# Antibody Fv design against a Jeotgalibaca cupin type-2 domain-containing protein

Target sequence: MSEFVHQEDHFNPISDYSERAIAVYNDDLMAVKVRFNQLTDDRNMHQHMHQQLTYVVRGSFRFYKDDEEIVVKAGDSLLFEPHVRHGCIPLEVNSELFDIFTPMRDEFLDVTKSN

Starting Fv, with heavy and light chains each numbered sequentially: VH: EVQLVESGGGLVQPGGSLRLSCAASGFTSRSQPMHWVRQAPGKGLEWVASIRLVRGRTYYADSVKGRFTISADTSKNTAYLQMNSLRAEDTAVYYCAREGRIDNYGDNLFFEYWGQGTLVTVSS VL: DIQMTQSPSSLSASVGDRVTITCRASQSIYDALAWYQQKPGKAPKLLIYSADKLLSGVPSRFSGSRSGTDFTLTISSLQPEDFATYYCQQYADYSLTFGQGTKVEIK

Folding the sequences together gives this model.
Amino acid sequence: MSEFVHQEDHFNPISDYSERAIAVYNDDLMAVKVRFNQLTDDRNMHQHMHQQLTYVVRGSFRFYKDDEEIVVKAGDSLLFEPHVRHGCIPLEVNSELFDIFTPMRDEFLDVTKSN
Amino acid sequence: EVQLVESGGGLVQPGGSLRLSCAASGFTSRSQPMHWVRQAPGKGLEWVASIRLVRGRTYYADSVKGRFTISADTSKNTAYLQMNSLRAEDTAVYYCAREGRIDNYGDNLFFEYWGQGTLVTVSS
Amino acid sequence: DIQMTQSPSSLSASVGDRVTITCRASQSIYDALAWYQQKPGKAPKLLIYSADKLLSGVPSRFSGSRSGTDFTLTISSLQPEDFATYYCQQYADYSLTFGQGTKVEIK
């Protein structure tokens, strides 16, 4: 039997200008939220084996994919195939993304720190 | 300081068993993946096994599948490598290694942190 | 398994020389490649990740590049502390593999 999968958001800083919360996940996919609380010129170009669907929750972004770029705003969606190099910068303070990965990204569950 | 310290190496006969330990200290997270990489004398690096701690997923090189088991005790911040049915070609320095979480958005399956290694010698 | 073929196996060079080391992947690994330096009796040290991204604290004379499945580590002006063995490592999936290494020796 399936049940609702739900948890409250808990944002953790991932840089001086951004923070991430794990929204929900199971064995097959994971959704996360990323908020940019400051503007930055750092594109954060990266790649991963997980396919990524991105929805812009608030604000606007310039996204980069290899040599291409596009400006997207709240309500827009983007899809990134596995391993595609991509990154973004926020164009407004407090811009926010909702990212869905398949398969799930278990490395994002590592939020416990040693003292 | 961040440290990884391997122990449990030694001399063992072919067909024997040995358990290696890797104690981690100074890391900000106890849930980061742990890896074993070995290096036979005069040879290159060979990845052996990985464990992703939060969901317990394990991965093995074909050369050790069925003979080696990686595990961890997160309360002790320690990973283990149980090595059974040892062969002469398993003779190597065994390093434990950890990802550095350098890339906040991409894959980090590369090793910023390494121990000093522990020698396993398999000979009659 | 993804094979990483590293060349040359060894090379001799003088301080100040430009050194180039290559790795070829048996299939596409995109940018999922790291480079390590290892000195005798020591654990490997990470230099570059994601094919061309230099780890903080690594001298700028080190650089990486990719062309298709061919990857290059370049040392623009070799220094005495750069005599070591260099390894590439792919991470396009969870089954990780290293190249066999390139030993850089003093001429």
């Amino acid at each position: 039997m399936s049940e609702f999968v739900h948890q409250e958001d808990h944002f953790n800083p991932i840089s001086d200008y951004s923070e991430r919360a794990i929204a929900v996940y199971n064995d097959d996919l994971m959704a996360v939220k990323v908020r940019f609380n400051q503007l930055t010129d750092d594109r954060n170009m990266h790649q991963h084996m997980h396919q990524q669907l991105t929805y812009v929750v608030r604000g606007s972004f310039r996204f980069y994919k290899d040599d291409e770029e596009i400006v997207v705003k709240a309500g827009d969606s983007l899809l990134f195939e596995p391993h595609v190099r991509h990154g973004c910068i926020p164009l407004e303070v407090n811009s926010e993304l909702f990212d869905i990965f398949t398969p799930m990204r278990d490395e994002f569950l590592d939020v416990t720190k040693s003292n | 300081e961040v440290q990884l310290v391997e122990s449990g190496g030694g001399l063992v006969q072919p067909g024997g068993s040995l358990r290696l330990s890797c104690a981690a200290s100074g890391f900000t997270s106890r849930s980061q993946p742990m890896h074993w990489v070995r290096q036979a004398p005069g040879k290159g690096l060979e990845w052996v096994a990985s464990i992703r701690l939060v969901r317990g997923r394990t991965y093995y090189a074909d050369s050790v599948k069925g003979r080696f088991t990686i595990s961890a005790d997160t309360s002790k911040n320690t990973a283990y490598l149980q090595m059974n049915s040892l062969r002469a070609e398993d003779t190597a320095v065994y390093y434990c290694a950890r990802e550095g979480r350098i890339d906040n958005y991409g894959d980090n399956l590369f090793f910023e942190y390494w121990g000093q290694g522990t020698l396993v010698t398999v000979s009659s | 398994d993804i094979q990483m073929t590293q060349s040359p196996s060894s090379l001799s060079a003088s301080v100040g020389d430009r050194v180039t080391i290559t790795c070829r992947a048996s299939q596409s690994i995109y940018d999922a490649l790291a480079w390590y330096q290892q000195k005798p009796g020591k654990a490997p040290k990470l230099l570059i990740y994601s094919a061309d991204k230099l780890l903080s604290g690594v001298p700028s004379r080190f650089s990486g590049s990719r062309s298709g499945t061919d990857f290059t580590l370049t040392i623009s002006s070799l220094q005495p502390e750069d005599f070591a063995t260099y390894y590439c490592q792919q991470y396009a999936d969870y089954s990780l593999t290293f190249g066999q290494g390139t030993k850089v020796e003093i001429k």

All structures and changes in binding described here are predictions rather than measurements.

## 1. Heavy V54W

This round tries heavy V54W, and modelled binding drops sharply. In the parent, the starting design, this CDR-H2 valine rests against target L109. The variant cannot be placed reliably on the target, so its contacts are unknown, but the indole may be too large for the space. The swap is discarded.

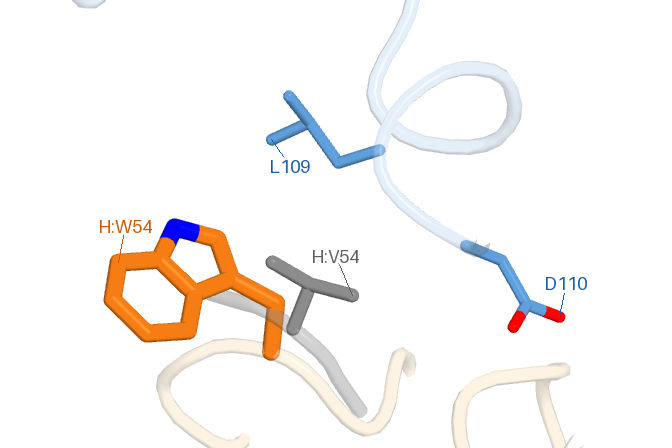
Heavy V54W laid onto the parent's pose near target L109 and D110, with the old side chain gray, the new one orange and target residues blue. These views use one predicted model apiece and draw its polar contacts as dashes; only those that persist from model to model count as bonds in the text.

## 2. Heavy N104R

The binder is altered by heavy N104R, and its predicted grip stays about the same. In CDR-H3, arginine keeps the asparagine's hydrogen bond to the backbone of target I14 and its main-chain bond to target R20. Its packing moves from target I14 to S15. The preserved bonds may explain the tolerance, and the parent is retained.

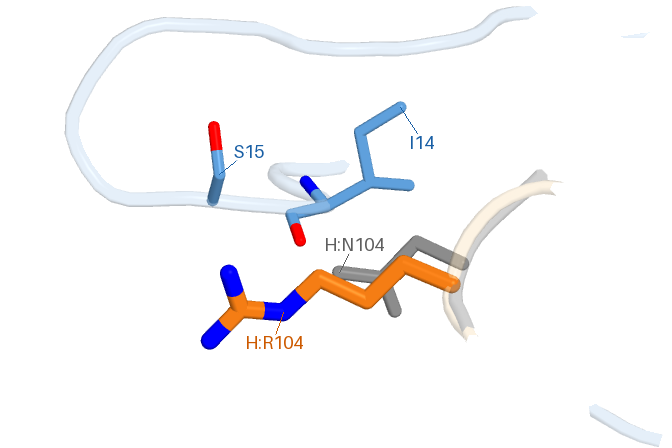
Heavy N104R beside target I14 and S15.

## 3. Light K53V and D93Q

The mutant carrying light K53V and D93Q shows diminished predicted binding. K53 in CDR-L2 donates a hydrogen bond to the backbone of target M45, which a valine side chain cannot do. D93 in CDR-L3 only grazes target M49, and neither replacement keeps a stable contact. Neighbouring light Y94 also comes away from M49. Either swap could be responsible, and neither is kept.

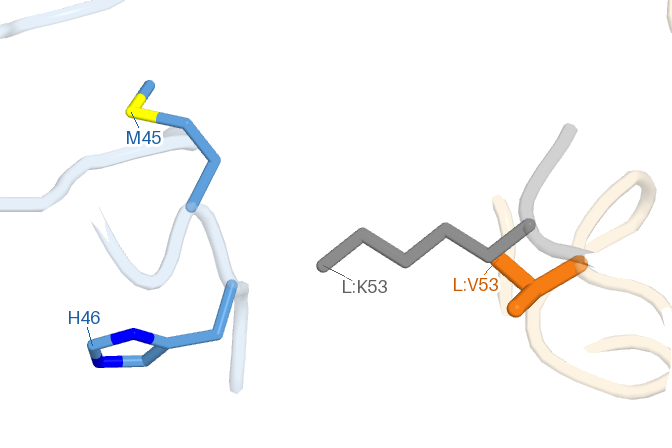
Light K53V beside target M45 and H46.

## 4. Heavy Y105W and light A32G

The effect of heavy Y105W with light A32G is to boost predicted binding. The CDR-H3 tyrosine packs against target I14, N44 and H46 and hydrogen-bonds to target S18. Tryptophan keeps that packing, extends it to target V34 and F36, and trades the S18 bond for one to N44. The main-chain bond to target R105 persists.

Light position 32, in CDR-L1, only brushes target Q47 before and after. Better filling of a partly hydrophobic pocket by the indole is a plausible explanation, although the swaps are not separated. Both enter the new parent.

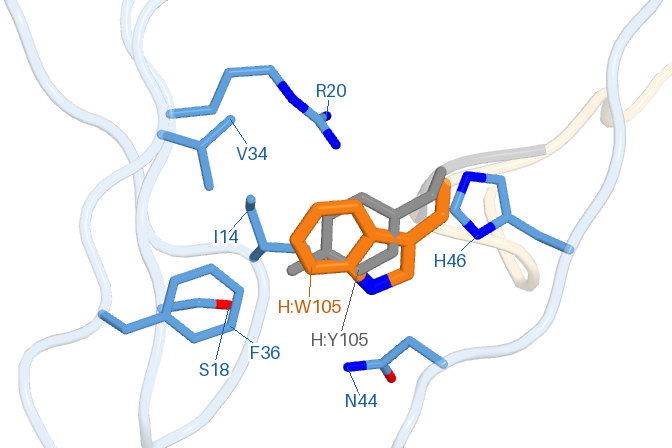
Heavy Y105W among target I14, S18, V34, F36, N44 and H46.

## 5. Light Y30F and Y94I

Light Y30F with Y94I amounts to a loss for predicted binding. In CDR-L1, phenylalanine lies against target H83 as the tyrosine does. In CDR-L3, isoleucine fails to maintain Y94's packing on target M49. A flat ring may meet the methionine better than a shorter, branched side chain, though a cost from removing the Y30 hydroxyl cannot be excluded. The parent stands.

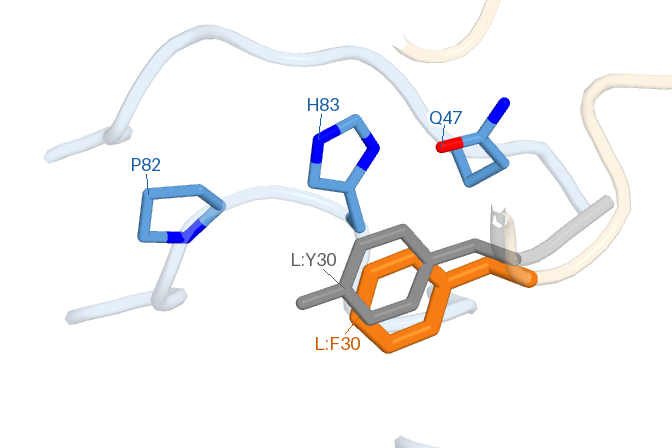
Light Y30F near target Q47, P82 and H83.

## 6. Light A92F

With light A92F tried alone, modelled binding rises. The CDR-L3 alanine makes only glancing contact with target M49 and H83, whereas phenylalanine packs against H83. The larger ring probably covers histidine surface that a methyl group leaves exposed. This variant becomes the parent.

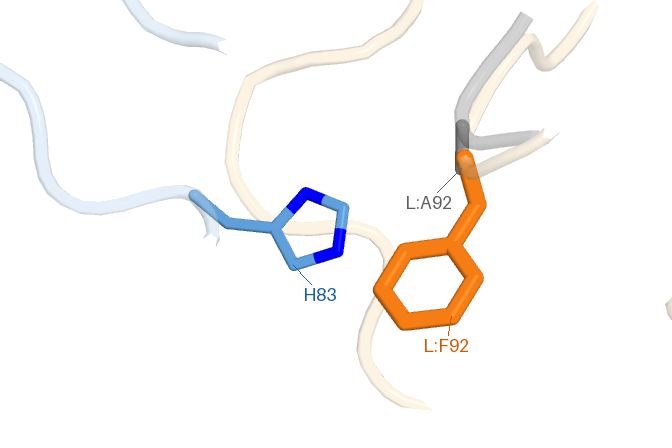
Light A92F beside target H83.

## 7. Heavy R55H and D107K

The binder is altered by heavy R55H and D107K, and its predicted grip loosens greatly. R55 in CDR-H2 forms salt bridges with target D27 and D106 and lies against target M104. Histidine, shorter and mostly neutral, only skims this area. D107 in CDR-H3 pairs backbone to backbone with target Q47, packs on target H48 and hydrogen-bonds to the backbone of target M49. Lysine removes a like-charge approach to target E107 but keeps only a bond to the Q47 backbone.

The binder shifts, picking up packing elsewhere while heavy N104, W105 and G106 lose hydrogen bonds. The disrupted polar network probably outweighs the new contacts, and both swaps are dropped.

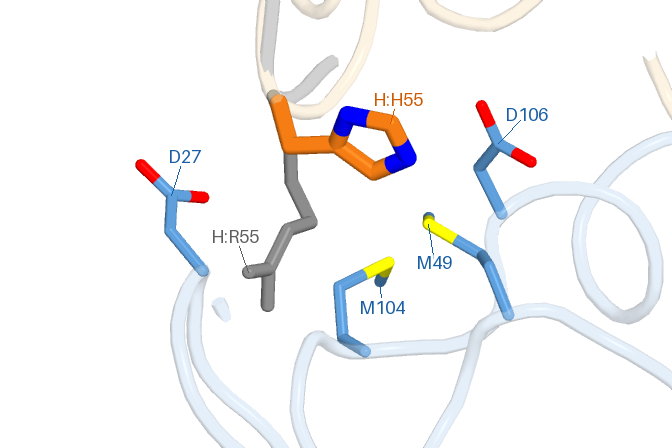
Heavy R55H near target D27, M49, M104 and D106, with the parent laid onto the new pose.

## 8. Heavy N108I and light S50V

In the mutant with heavy N108I and light S50V, predicted binding is greatly diminished. N108 in CDR-H3 has no persistent target contact, while isoleucine packs on target E107. In CDR-L2, the main-chain bond from S50 to target R85 gives way to valine packing on target Q47.

Heavy W105, heavy D107 and light K53 also lose their bonds to target N44, M49 and M45, respectively. Branched, nonpolar side chains may fit poorly against this polar surface and displace their neighbours. The parent is unchanged.

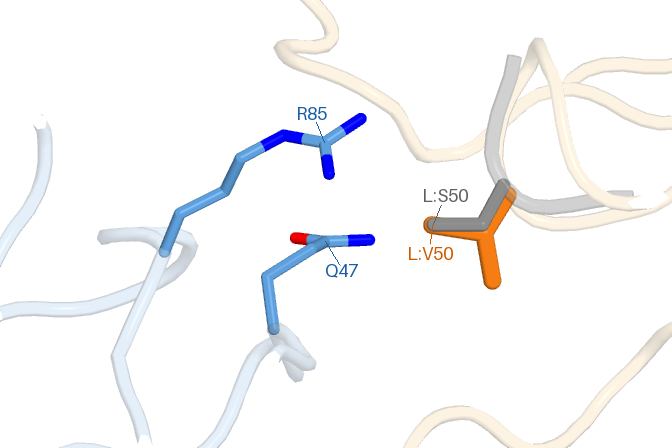
Light S50V beside target Q47 and R85.

## 9. Heavy S29M and P33H

Heavy S29M with P33H acts to reduce predicted binding severely. Both sites are in CDR-H1. S29 lightly touches target V111 and T112, and methionine holds no contact. P33 has no lasting contact, and histidine just reaches target D106.

Farther away, heavy W105 leaves target F36 and light K53 loses its bond to target M45. The small local changes do not explain so large a drop, although replacing proline might reshape the loop. Neither swap is carried forward.

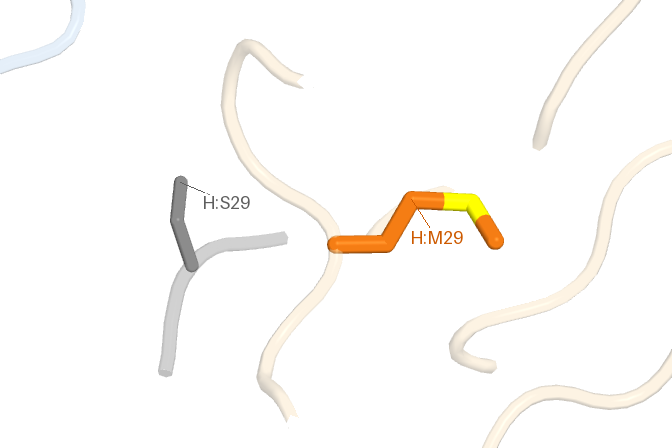
Heavy S29M with the parent laid onto the new pose and no target residue close enough to draw.

## 10. Heavy W105G

Heavy W105G represents a large loss for predicted binding. Glycine retains the main-chain bond to target R105 but gives up the N44 hydrogen bond and all packing on target I14, V34, F36, N44 and H46. Heavy N104 exchanges its bonds to target I14 and R20 for one to N44.

New salt bridges, from heavy R57 to target D106 and from heavy D103 to target R20, do not compensate. This single swap supports reading the indole as an anchor that may also steady its loop. The parent keeps W105.

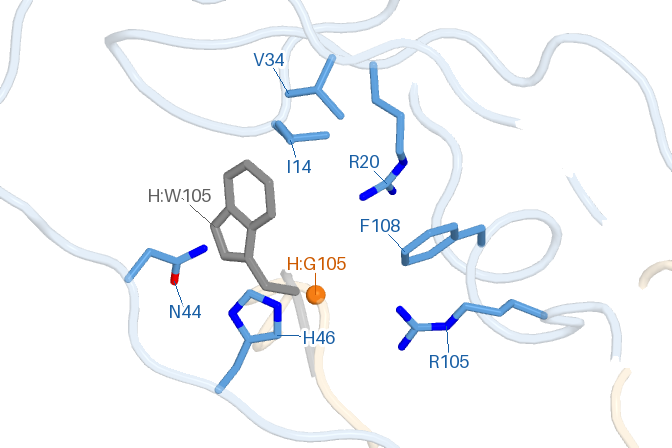
Heavy W105G among target I14, R20, V34, N44, H46, R105 and F108.

## 11. Light F92L and Y94W

This round tries light F92L with Y94W, and modelled binding drops. Leucine still packs on target H83, but tryptophan does not hold Y94's contact with target M49. A salt bridge also appears between heavy R57 and target D106. Since isoleucine loses the M49 contact too, position 94 may depend on tyrosine's particular shape, though leucine at 92 could share the cost. Both swaps are discarded.

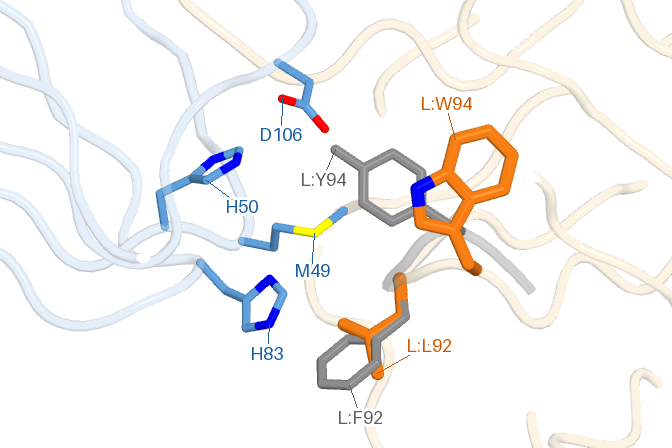
Light F92L and Y94W near target M49, H50, H83 and D106.

## 12. Heavy S29D and N104G

The binder is altered by heavy S29D and N104G, leaving its predicted grip about as it was. Aspartate replaces serine's faint contact with target V111 and T112 with a like-charge approach to target D110. Glycine loses the bond to the target I14 backbone but keeps the main-chain bond to target R20. Heavy W105 also loses its bond to target N44.

Unless the swaps offset each other, the lost bonds appear dispensable, and position 104 contributes mainly through its backbone. The parent is retained.

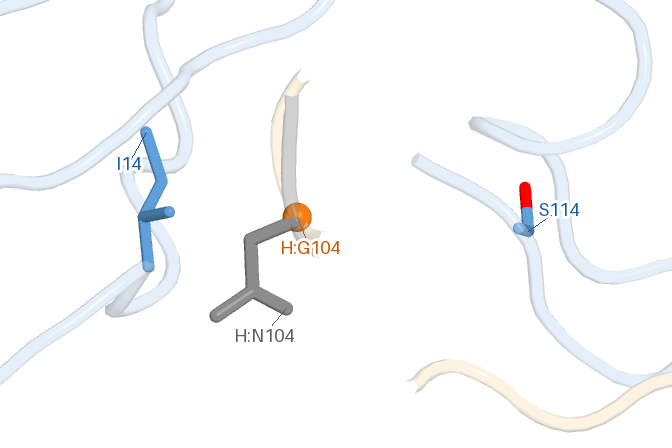
Heavy N104G near target I14 and S114.

## 13. Heavy R30I and N104R

The mutant with heavy R30I and N104R shows enhanced predicted binding. R30 in CDR-H1 has no stable contact, whereas isoleucine packs against V111 and T112 in a target helix. R104 gives up the bond to the target I14 backbone and packs on that residue instead. It keeps the main-chain bond to target R20, despite their like charges.

N104R alone makes little difference in round 2, which points to the new nonpolar contact at position 30. That comparison uses an earlier parent, so the attribution is tentative. Both swaps are carried forward.

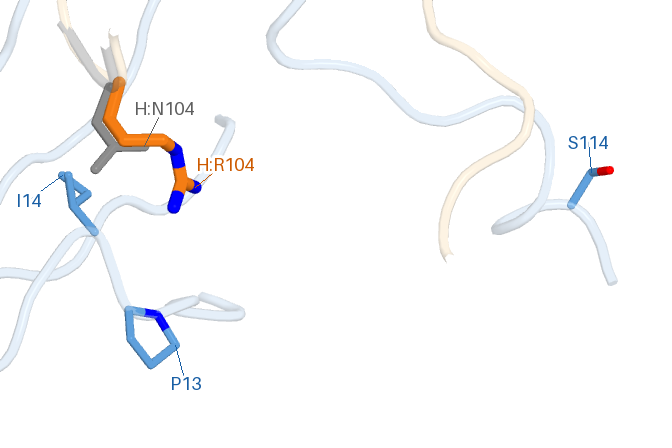
Heavy N104R near target P13, I14 and S114.

## 14. Heavy R52N and G106S

The effect of heavy R52N with G106S is to reduce predicted binding sharply. In the parent, R52 in CDR-H2 packs on target D106 and forms a salt bridge with it, while G106 in CDR-H3 bonds through its main chain to target R105. The variant has no dependable pose. Asparagine lacks arginine's charge and reach, and serine may crowd a close backbone approach, but these possibilities cannot be separated. The parent stands.

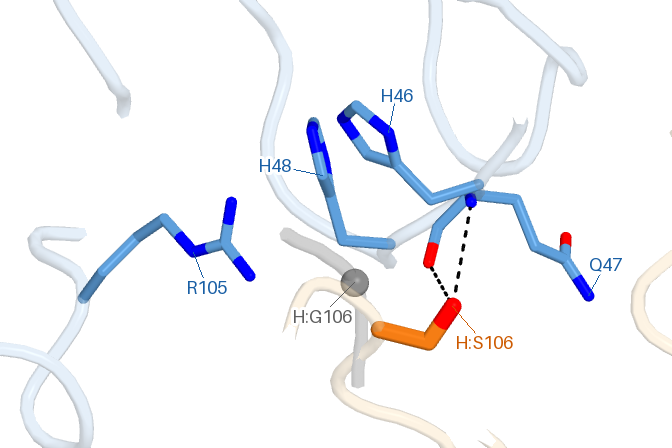
Heavy G106S near target H46, Q47, H48 and R105.

## 15. Light Y30S

Light Y30S is essentially neutral for predicted binding. Tyrosine packs on target H83, while serine contacts both H83 and target Q47 and hydrogen-bonds to the H83 backbone. Light D31 gains packing on target R85, but light R66 brings a like charge close to it. Heavy S29 and S31 lose their contacts with target D110. These changes may roughly cancel, and the parent keeps Y30.

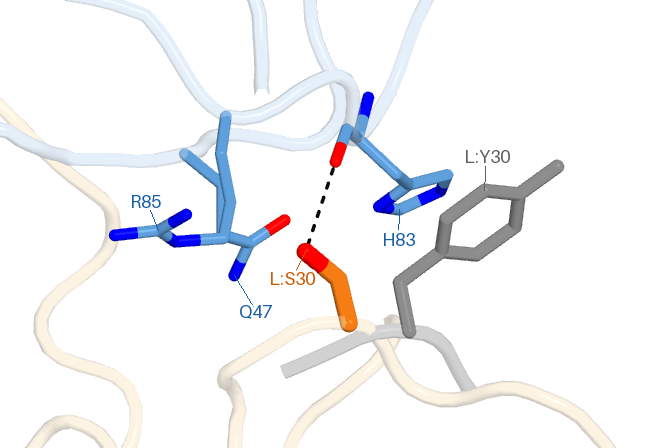
Light Y30S beside target Q47, H83 and R85.

## 16. Heavy L53A and D107P

When heavy L53A and D107P are tried, modelled binding drops steeply. The CDR-H2 change is modest, from a grazing contact with target V111 to similarly light ones with target D106 and D110. Proline at 107 still packs on target H48 but loses the bonds to the Q47 and M49 backbones, consistent with its lack of both an amide hydrogen and a carboxylate.

Heavy S31 also leaves target D110, and heavy V54 leaves target D106. The broken bonds at 107 are a likely cause, although L53A may contribute. Neither swap is kept.

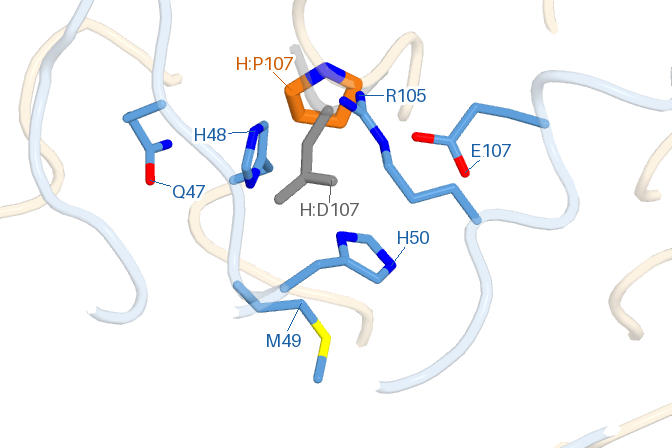
Heavy D107P among target Q47, H48, M49, H50, R105 and E107.

## Best design

The best design is the round 13 variant, which carries heavy R30I, N104R and Y105W with light A32G and A92F. It is predicted to bind far better than the start, and its interface is modelled with confidence.

Final sequence: VH: EVQLVESGGGLVQPGGSLRLSCAASGFTSISQPMHWVRQAPGKGLEWVASIRLVRGRTYYADSVKGRFTISADTSKNTAYLQMNSLRAEDTAVYYCAREGRIDRWGDNLFFEYWGQGTLVTVSS VL: DIQMTQSPSSLSASVGDRVTITCRASQSIYDGLAWYQQKPGKAPKLLIYSADKLLSGVPSRFSGSRSGTDFTLTISSLQPEDFATYYCQQYFDYSLTFGQGTKVEIK

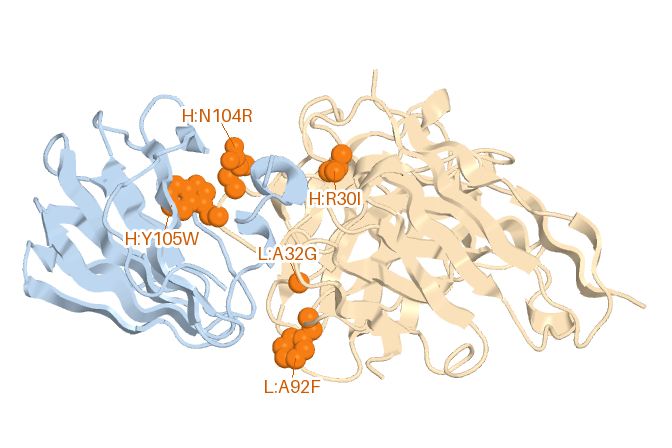
The whole final complex, with the target pale blue, the binder pale orange and side chains that differ from the start as orange spheres.

## What this target wants from a binder

The predictions favor a large aromatic at heavy 105, with tryptophan filling the pocket formed by target I14, V34, F36, N44 and H46. They also favor nonpolar packing at the edges, from light F92 against target H83 and, less certainly, heavy I30 against target V111 and T112. A compact valine suits heavy 54 beside target L109.

The acidic target residues D27, D106 and D110 pair with heavy R55, R52 and R101, respectively. Hydrogen bonds link heavy G106 to target R105, heavy D107 to the target Q47 and M49 backbones, and light K53 to the target M45 backbone. Light Y94 covers target M49. Support for keeping these residues comes from paired swaps or, for R101, contacts alone.

Heavy 104 and light 30 appear more tolerant of change. The predictions argue most directly against tryptophan at heavy 54 and glycine at heavy 105. They also disfavor shortening the CDR-H2 arginines, placing lysine or proline at heavy 107, and adding nonpolar bulk that disturbs the hydrogen bonds along target residues 44 to 49.